# Substitutions in a minibinder against L-threonylcarbamoyladenylate synthase

The target is L-threonylcarbamoyladenylate synthase.

Target sequence: MKRRFDCTDPDARRRGLSAAHSAVQRGELVVLPTDTVYGIGADAFSPAAVQRLLEAKGRGRAMPPPVLVPEVRTLDGLATAVTFAVRELVDAFWPGPLTIVCRAQPSLTWDLGDTHGTVAVRMPLHPVALELLSRTGPMAVSSANLSGRPAATTGAEAEEQLGDSVSVYLEAGPAEHGEASTIVDATTGTLRILRLGALSEERLREVVPDGWAEPESEPESGPDEPAGGATTGEQERTRGGEDAG

Starting binder: DEERFEKKFEEIFERFLRVIERNFKRLKKIFSSGGNGEASEKKLRRIIKSMADFFEWFLKRLAVLAELYEMERNR

Predicted structure:
Amino acid sequence: MKRRFDCTDPDARRRGLSAAHSAVQRGELVVLPTDTVYGIGADAFSPAAVQRLLEAKGRGRAMPPPVLVPEVRTLDGLATAVTFAVRELVDAFWPGPLTIVCRAQPSLTWDLGDTHGTVAVRMPLHPVALELLSRTGPMAVSSANLSGRPAATTGAEAEEQLGDSVSVYLEAGPAEHGEASTIVDATTGTLRILRLGALSEERLREVVPDGWAEPESEPESGPDEPAGGATTGEQERTRGGEDAG
Amino acid sequence: DEERFEKKFEEIFERFLRVIERNFKRLKKIFSSGGNGEASEKKLRRIIKSMADFFEWFLKRLAVLAELYEMERNR
């Protein structure tokens, strides 16, 4: 019954990474450390595994998970119309706490939920996460918690919340807490910050000074759509499509 | 194998250098504009902090790369 592996110990890490890789290949869920929060992950290319991820978190398809990648060049396999500005941001902040929302390659056969033709991508700055991803390829990864609960800061906390829905828990000490990634929308050719997290707007603009959505003037009276879910940016990007779908 | 890690190191180093070069251009603008003491000093402090932050990230990325290298050797 050993399903938690302390990756600060090299032998346990070797066994844990092997077990996690095998679990992902079987379409099962794993918990892994990242540079932001602990994550719960599935093979991004297995619709059944992604559905299990959503169910384990108590989420519906309106809240698709982001995809973690092992290398910057993996972005080109997942996204299309990647602009020079996006390249600059990724050059500066990957691996790290930047999530970029791009238009998805239309040829991909996967089902992350109601993505409306987009994909949120991040390369994490964590050696255990990067090593697992190098073996599995892209993984759909959300925070390791039941929806509405605080993200787990240890593998034990993750196990208390997620229990038997997860086959393997990879631990690497307490999470740094507690800032999620910053999310930037790059789907329209104009950059827009969807969520401020570990990266400030000032830092983003130091790398890419121009090409951001203008400060919002007083908007026309229109229907308010409530922000909700784990990622405000994901909710706002899918708002129109969510209503249509 | 060893060539793969060398390429990853080069990628990290090249990205760091591009960020540093961008900030160096900002420094050159400050000195070229002959700005007043307070405004120029504030801009200079921001640029130095930005460079220090990116250097810290560079070191973190190298540490992660070293750990990945050790994991591969011990597979």
């Amino acid at each position: 019954m050993k399903r938690r592996f302390d990756c600060t110990d090299p032998d346990a890490r070797r066994r844990g990474l092997s077990a996690a890789h095998s679990a992902v290949q079987r379409g099962e869920l794993v918990v892994l450390p990242t540079d932001t929060v602990y994550g719960i992950g599935a093979d991004a290319f297995s619709p059944a595994a992604v559905q299990r991820l959503l169910e384990a978190k108590g989420r519906g398809r309106a809240m698709p998970p982001p995809v973690l990648v092992p290398e910057v060049r993996t972005l080109d396999g997942l996204a299309t119309a990647v602009t020079f500005a996006v390249r600059e941001l990724v050059d500066a902040f990957w691996p790290g706490p930047l999530t970029i929302v791009c238009r998805a390659q239309p040829s991909l056969t996967w089902d992350l939920g109601d993505t409306h033709g987009t994909v949120a991508v991040r390369m994490p700055l964590h050696p255990v996460a990067l090593e697992l991803l190098s073996r599995t390829g892209p993984m759909a990864v959300s925070s390791a918690n039941l929806s509405g609960r605080p993200a787990a800061t240890t593998g034990a906390e993750a196990e208390e919340q997620l229990g038997d829905s997860v086959s393997v828990y990879l631990e690497a000490g307490p999470a740094e807490h507690g800032e999620a990634s910053t999310i930037v929308d790059a789907t329209t050719g104009t950059l827009r910050i969807l969520r401020l997290g570990a990266l400030s707007e000032e830092r983003l603009r130091e790398v890419v000074p121009d090409g951001w959505a203008e400060p919002e003037s007083e908007p026309e009276s229109g229907p308010d759509e409530p922000a909700g879910g784990a990622t405000t940016g994901e909710q706002e990007r899918t708002r129109g499509g969510e209503d249509a779908g | 194998d060893e060539e793969r890690f060398e390429k990853k190191f080069e990628e990290i180093f090249e990205r760091f250098l591009r960020v540093i070069e961008r900030n160096f251009k900002r420094l050159k603008k400050i000195f070229s504009s002959g700005g007043n003491g307070e405004a120029s000093e504030k801009k200079l402090r921001r640029i130095i902090k930005s460079m220090a932050d990116f250097f810290e990230w560079f070191l973190k990325r190298l540490a992660v790369l070293a750990e990945l290298y050790e994991m591969e050797r011990n597979r």

All structures and binding outcomes here are computed predictions, not experimental measurements.

## Around target E88, E131 and E206

Q: What do the binder substitutions R22N and M71Y do?

A: Predicted binding is reduced, so the starting design remains the incumbent, the best so far. N22 gives up arginine's salt bridge to target E88. Y71 gains a hydrogen bond to target R135 but leaves P127, and binder R75 loses its salt bridge to target E131.

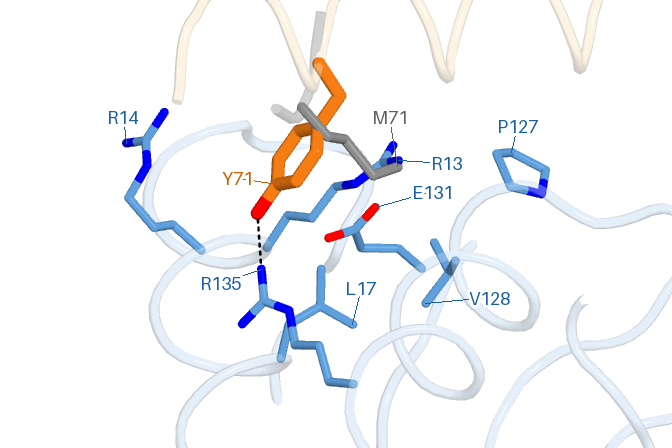
M71Y near target R13, L17, E131 and R135, with the old side chain gray, the new one orange and target residues blue. These views use one predicted model apiece and draw its polar contacts as dashes; the text counts only contacts that most of the models share.

Q: How does a variant with R22F and L68A compare?

A: It is predicted to bind far worse and cannot be placed reliably. Phenylalanine cannot pair with target E88, and alanine is probably too short to cover target P127 and L130 as leucine does.

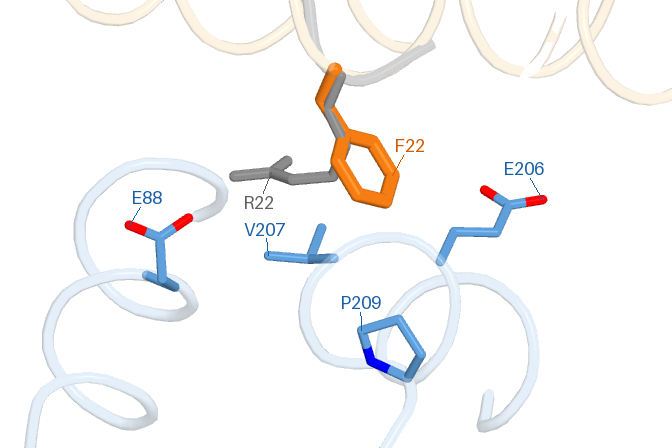
R22F overlaid on the earlier pose, near target E88, E206 and V207.

Q: What about R22M with R46Y?

A: This is a far poorer predicted binder, again without a dependable pose. Binder R46 only grazes target E202 and E206 in the incumbent, so suspicion falls on the charge lost at position 22.

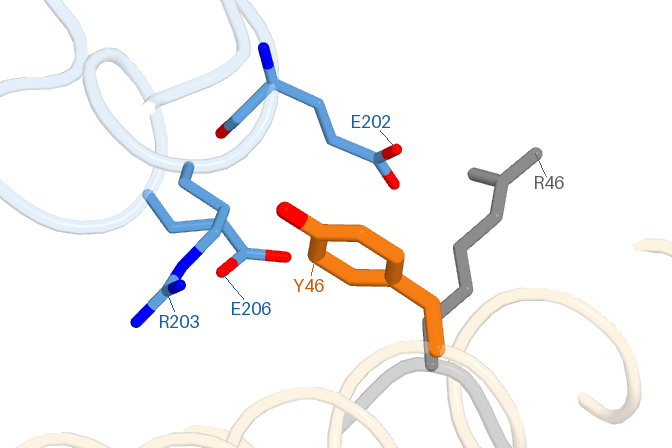
R46Y overlaid on the earlier pose, near target E202, R203 and E206.

## Along the binder's second helix

Q: What follows from A39E, D53H and W57D?

A: Predicted binding is improved, and this variant becomes the incumbent. W57 lay against target F93, P97 and L199, whereas D57 forms a salt bridge with target R203, which H53 also rests against. Binder position 39 stays off the interface. Engaging R203 may outweigh the lost hydrophobic contact.

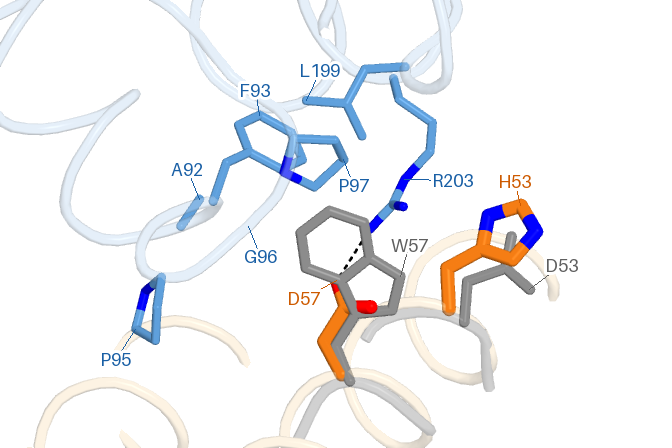
W57D and D53H near target F93, P97, L199 and R203.

Q: How do L27I, F54A and M71I fare on this background?

A: The variant is predicted to bind better, and all three carry forward. A54 abandons phenylalanine's contacts with target A92, F93 and V207, I71 stays against target R13, P127 and E131, and I27 remains out of contact. Binder R22 adds a salt bridge to target D91, and binder K49 one to target E202. Removing bulk may let the helices settle closer, but no substitution is tested alone.

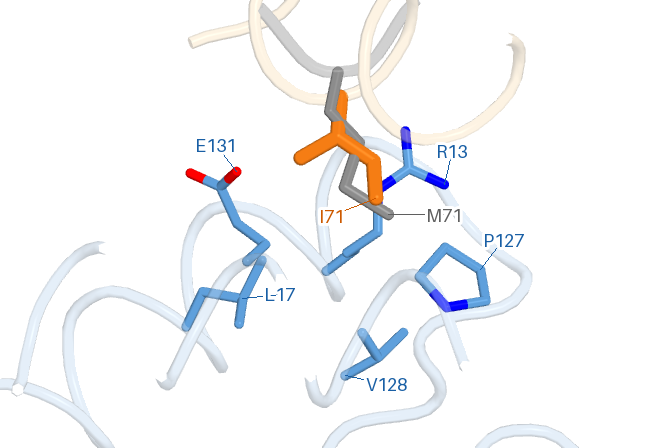
M71I near target R13, P127, V128 and E131.

## Target E206, D91 and the surface around P127

Q: What is the effect of N23F with R75Q?

A: The result is a better predicted binder and the new incumbent. Unlike asparagine, F23 reaches target E206 and V207, the latter previously touched by binder F54. Q75 hydrogen-bonds to target E131 and R135, plausibly relieving repulsion between the old arginine and R135. Binder R26 and R46 also gain salt bridges to target E206.

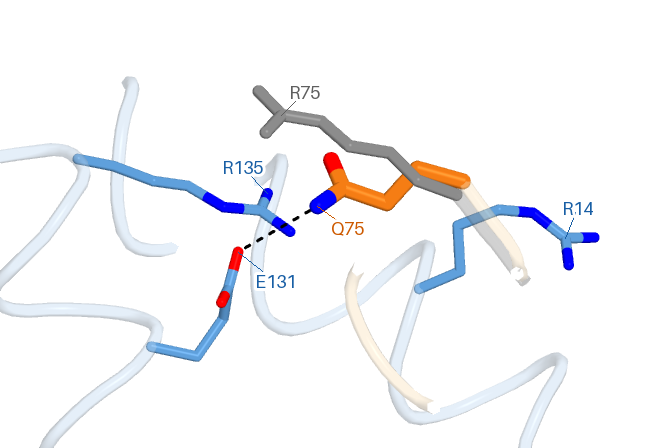
R75Q near target R14, E131 and R135.

Q: What happens with R26F, I47L and L68K?

A: Predicted binding is greatly reduced. F26 trades arginine's bonds to target E206 for contact with P209, L47 loses a marginal touch on E206, and binder F23 disengages. K68 bonds with target E131 and S134 but leaves P127. The new polar contacts apparently cannot offset these losses.

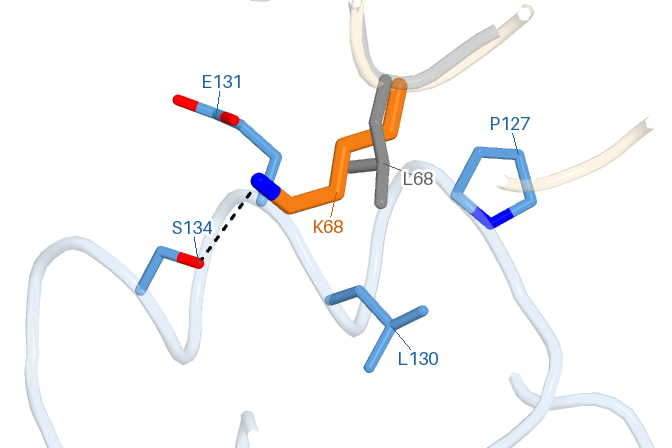
L68K near target P127, L130, E131 and S134.

Q: And with R18T, R22V and F23Y?

A: The variant is predicted to bind far worse, with no trustworthy placement. The binder loses both arginines that pair with target D91, one of which also holds E88. That likely matters, and it obscures any effect of tyrosine's added hydroxyl.

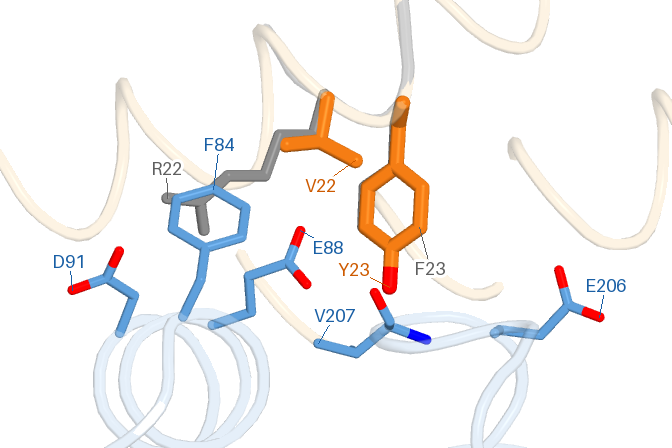
R22V and F23Y overlaid on the earlier pose, near target E88, D91, E206 and V207.

Q: How does the combination R18H, R26Y and L68H do?

A: It makes a much poorer predicted binder. H18 shifts from target D91 to E88, and Y26 from target E206 to P209, each giving up a salt bridge. H68 retains leucine's neighbours and adds a hydrogen bond to target E131, so the lost arginines seem the likelier cause.

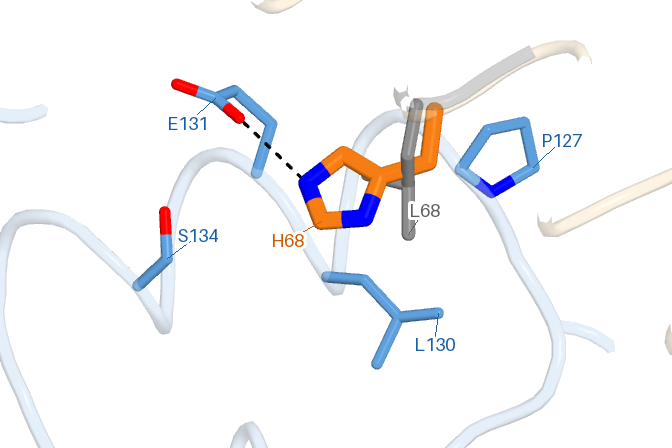
L68H near target P127, L130, E131 and S134.

## The target's 92–95 segment and its neighbours

Q: What comes of R26K, S50N and R61A?

A: Predicted binding is reduced. Binder R61 hydrogen-bonds to the target backbone from A92 to P95 and lies against L125, while alanine merely touches P95. K26 keeps the bond to target E206's backbone but not the salt bridge, and N50's contact with E206 apparently does not compensate.

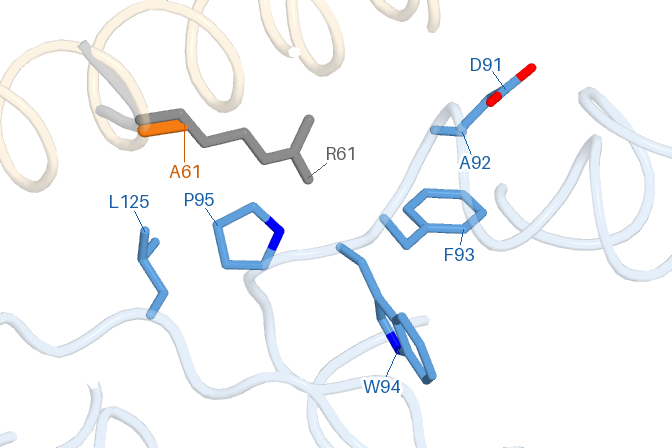
R61A beside target A92, F93, W94, P95 and L125.

Q: Where do R26D and R61H leave the design?

A: It is predicted to bind much worse. H61 touches target W94 and P95 but bonds only to the P95 backbone, probably lacking arginine's reach and hydrogen-bond donors. D26 loses contact altogether, and its negative charge would suit target E206 poorly.

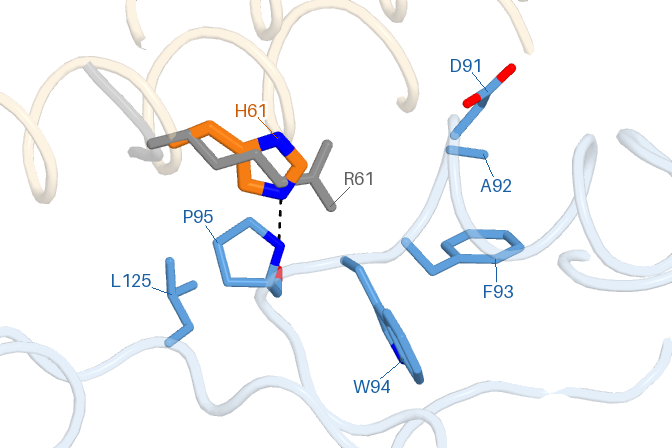
R61H beside target A92, F93, W94, P95 and L125.

Q: What do R15A and D57F do together?

A: They give a poorer predicted binder. A15 still touches target D91 but loses the hydrogen bond to the W94 backbone. F57 lies against target F93, L199 and R203, giving up the salt bridge. As with the earlier tryptophan, an aromatic ring here may be worth less than an acid, though R15A confounds the comparison.

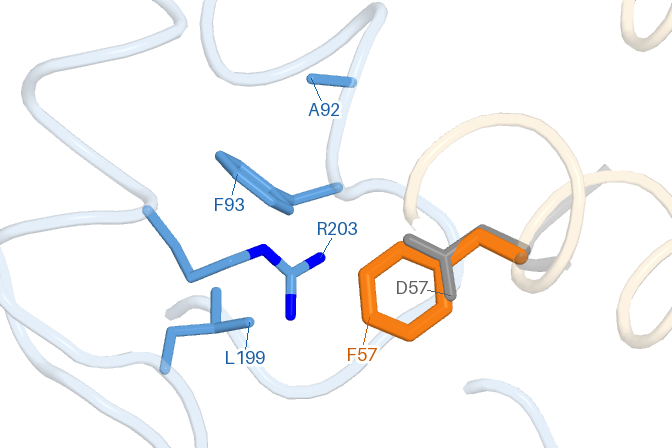
D57F near target A92, F93, L199 and R203.

## The binder's first helix and C-terminal end

Q: What is the outcome of R22F, E67K and Q75T?

A: Predicted binding is sharply reduced, and the modelled placement is unreliable. F22 cannot form salt bridges with target E88 and D91. K67 reverses a charge beside target P127, near R13, and T75 may be too short to reach target E131 and R135. Any of these could contribute.

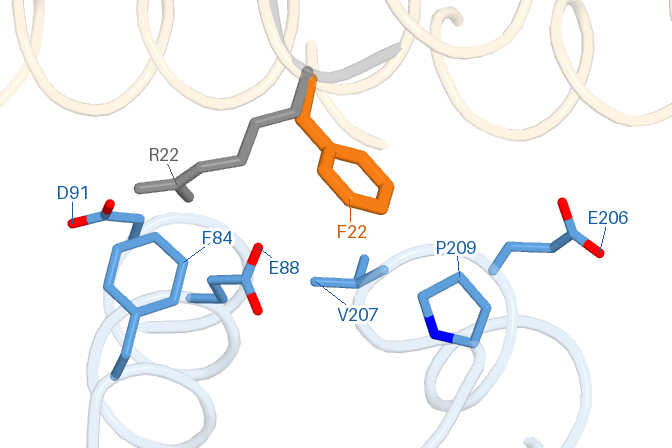
R22F overlaid on the earlier pose, near target F84, E88 and D91.

Q: How about E11L, F23H and E67L?

A: This variant is predicted to bind far worse. H23 keeps target E206 but loses V207, and binder R46 also lets go of E206. L11 loses only a faint contact with target R73, and L67 still touches target P127. Weaker hydrophobic contact at position 23 is a plausible cause, though not an isolated one.

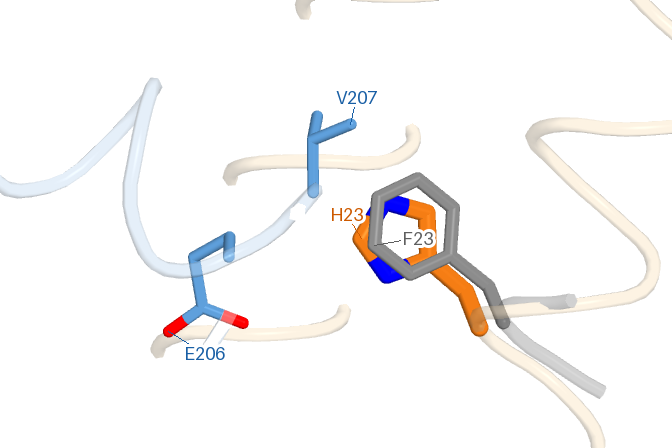
F23H near target E206 and V207.

Q: What do R4L and K7R bring?

A: Predicted binding is essentially unchanged, and the incumbent stays. Neither binder position holds the target before or after, although binder R61 loses its hydrogen bond to the target's W94 backbone.

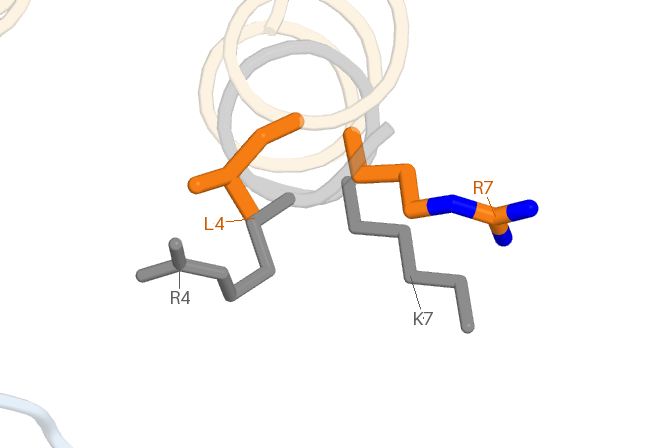
K7R and R4L, with no target residue close enough to draw.

Q: What results from E11K, R18K and V19G?

A: The variant is a far poorer predicted binder. K11 pairs with target D91 and K18 moves from D91 to E88, while binder R22 loses both. G19 removes valine's contact with target D91 and A92 and may loosen the helix. The lysine pairings seem a weak replacement for the original arrangement.

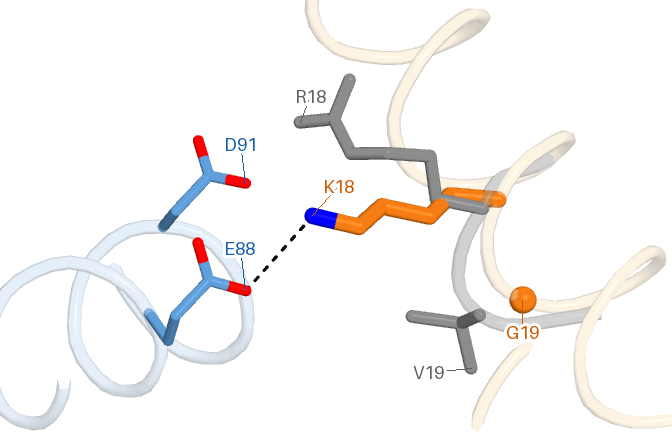
R18K and V19G near target E88 and D91, with the old binder overlaid on the new pose.

Q: What does K7R do alongside K8L?

A: Predicted binding stays about the same, so neither is kept. Both positions gain contacts: R7 forms a salt bridge with target E71, and L8 leans against that residue. However, R7 also approaches the like-charged target R73, which may cancel the benefit.

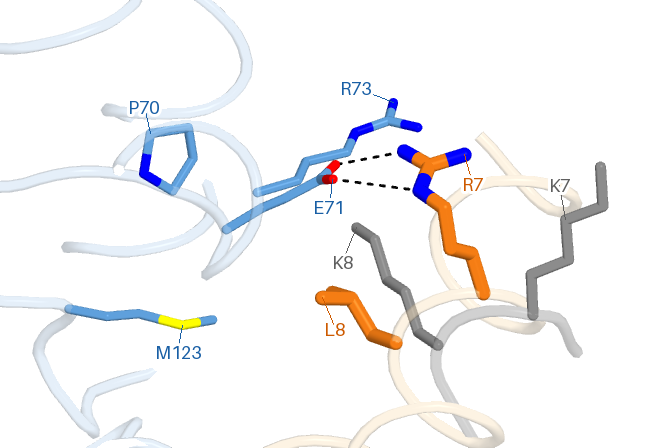
K7R and K8L near target P70, E71, R73 and M123.

## What the target wants from a binder

The best design overall carries N23F, L27I, A39E, D53H, F54A, W57D, M71I and R75Q. It is predicted to bind far better than the start, with a confidently modelled interface.

Final binder: DEERFEKKFEEIFERFLRVIERFFKRIKKIFSSGGNGEESEKKLRRIIKSMAHAFEDFLKRLAVLAELYEIERNQ

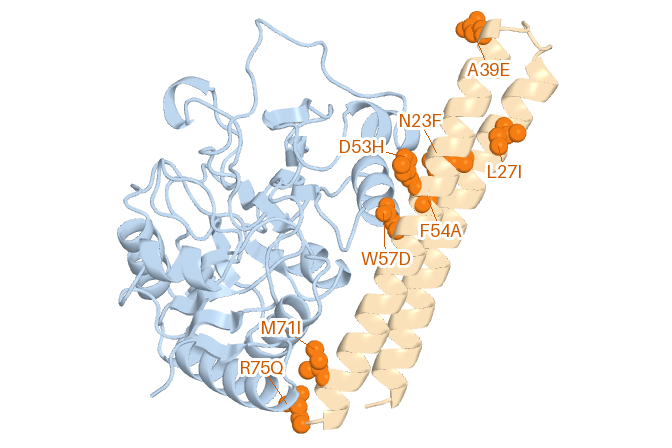
The final complex, with the target pale blue, the binder pale orange and side chains that differ from the start as orange spheres.

The predictions favor arginines at binder positions 18 and 22 for target D91 and E88, at 26 and 46 for target E206, and at 15 and 61 for the target backbone around W94. Near target R203, they favor an acid at binder position 57 with histidine at 53. Beside target E131 and R135, they favor neutral, polar glutamine at binder position 75.

Hydrophobic side chains complete the favored interface: binder V19 against target A92, F23 against target V207, and V64, L68 and I71 around target P127. Alanine suffices at binder position 54.

Because substitutions come in groups, these assignments are inferences. Still, every variant that replaces binder R18, R22, R26, R61, F23 or L68 is predicted to bind worse. The predictions therefore argue against removing those arginines or making those hydrophobic positions smaller or more polar, and they show little gain from the changes tried near the binder's N-terminus.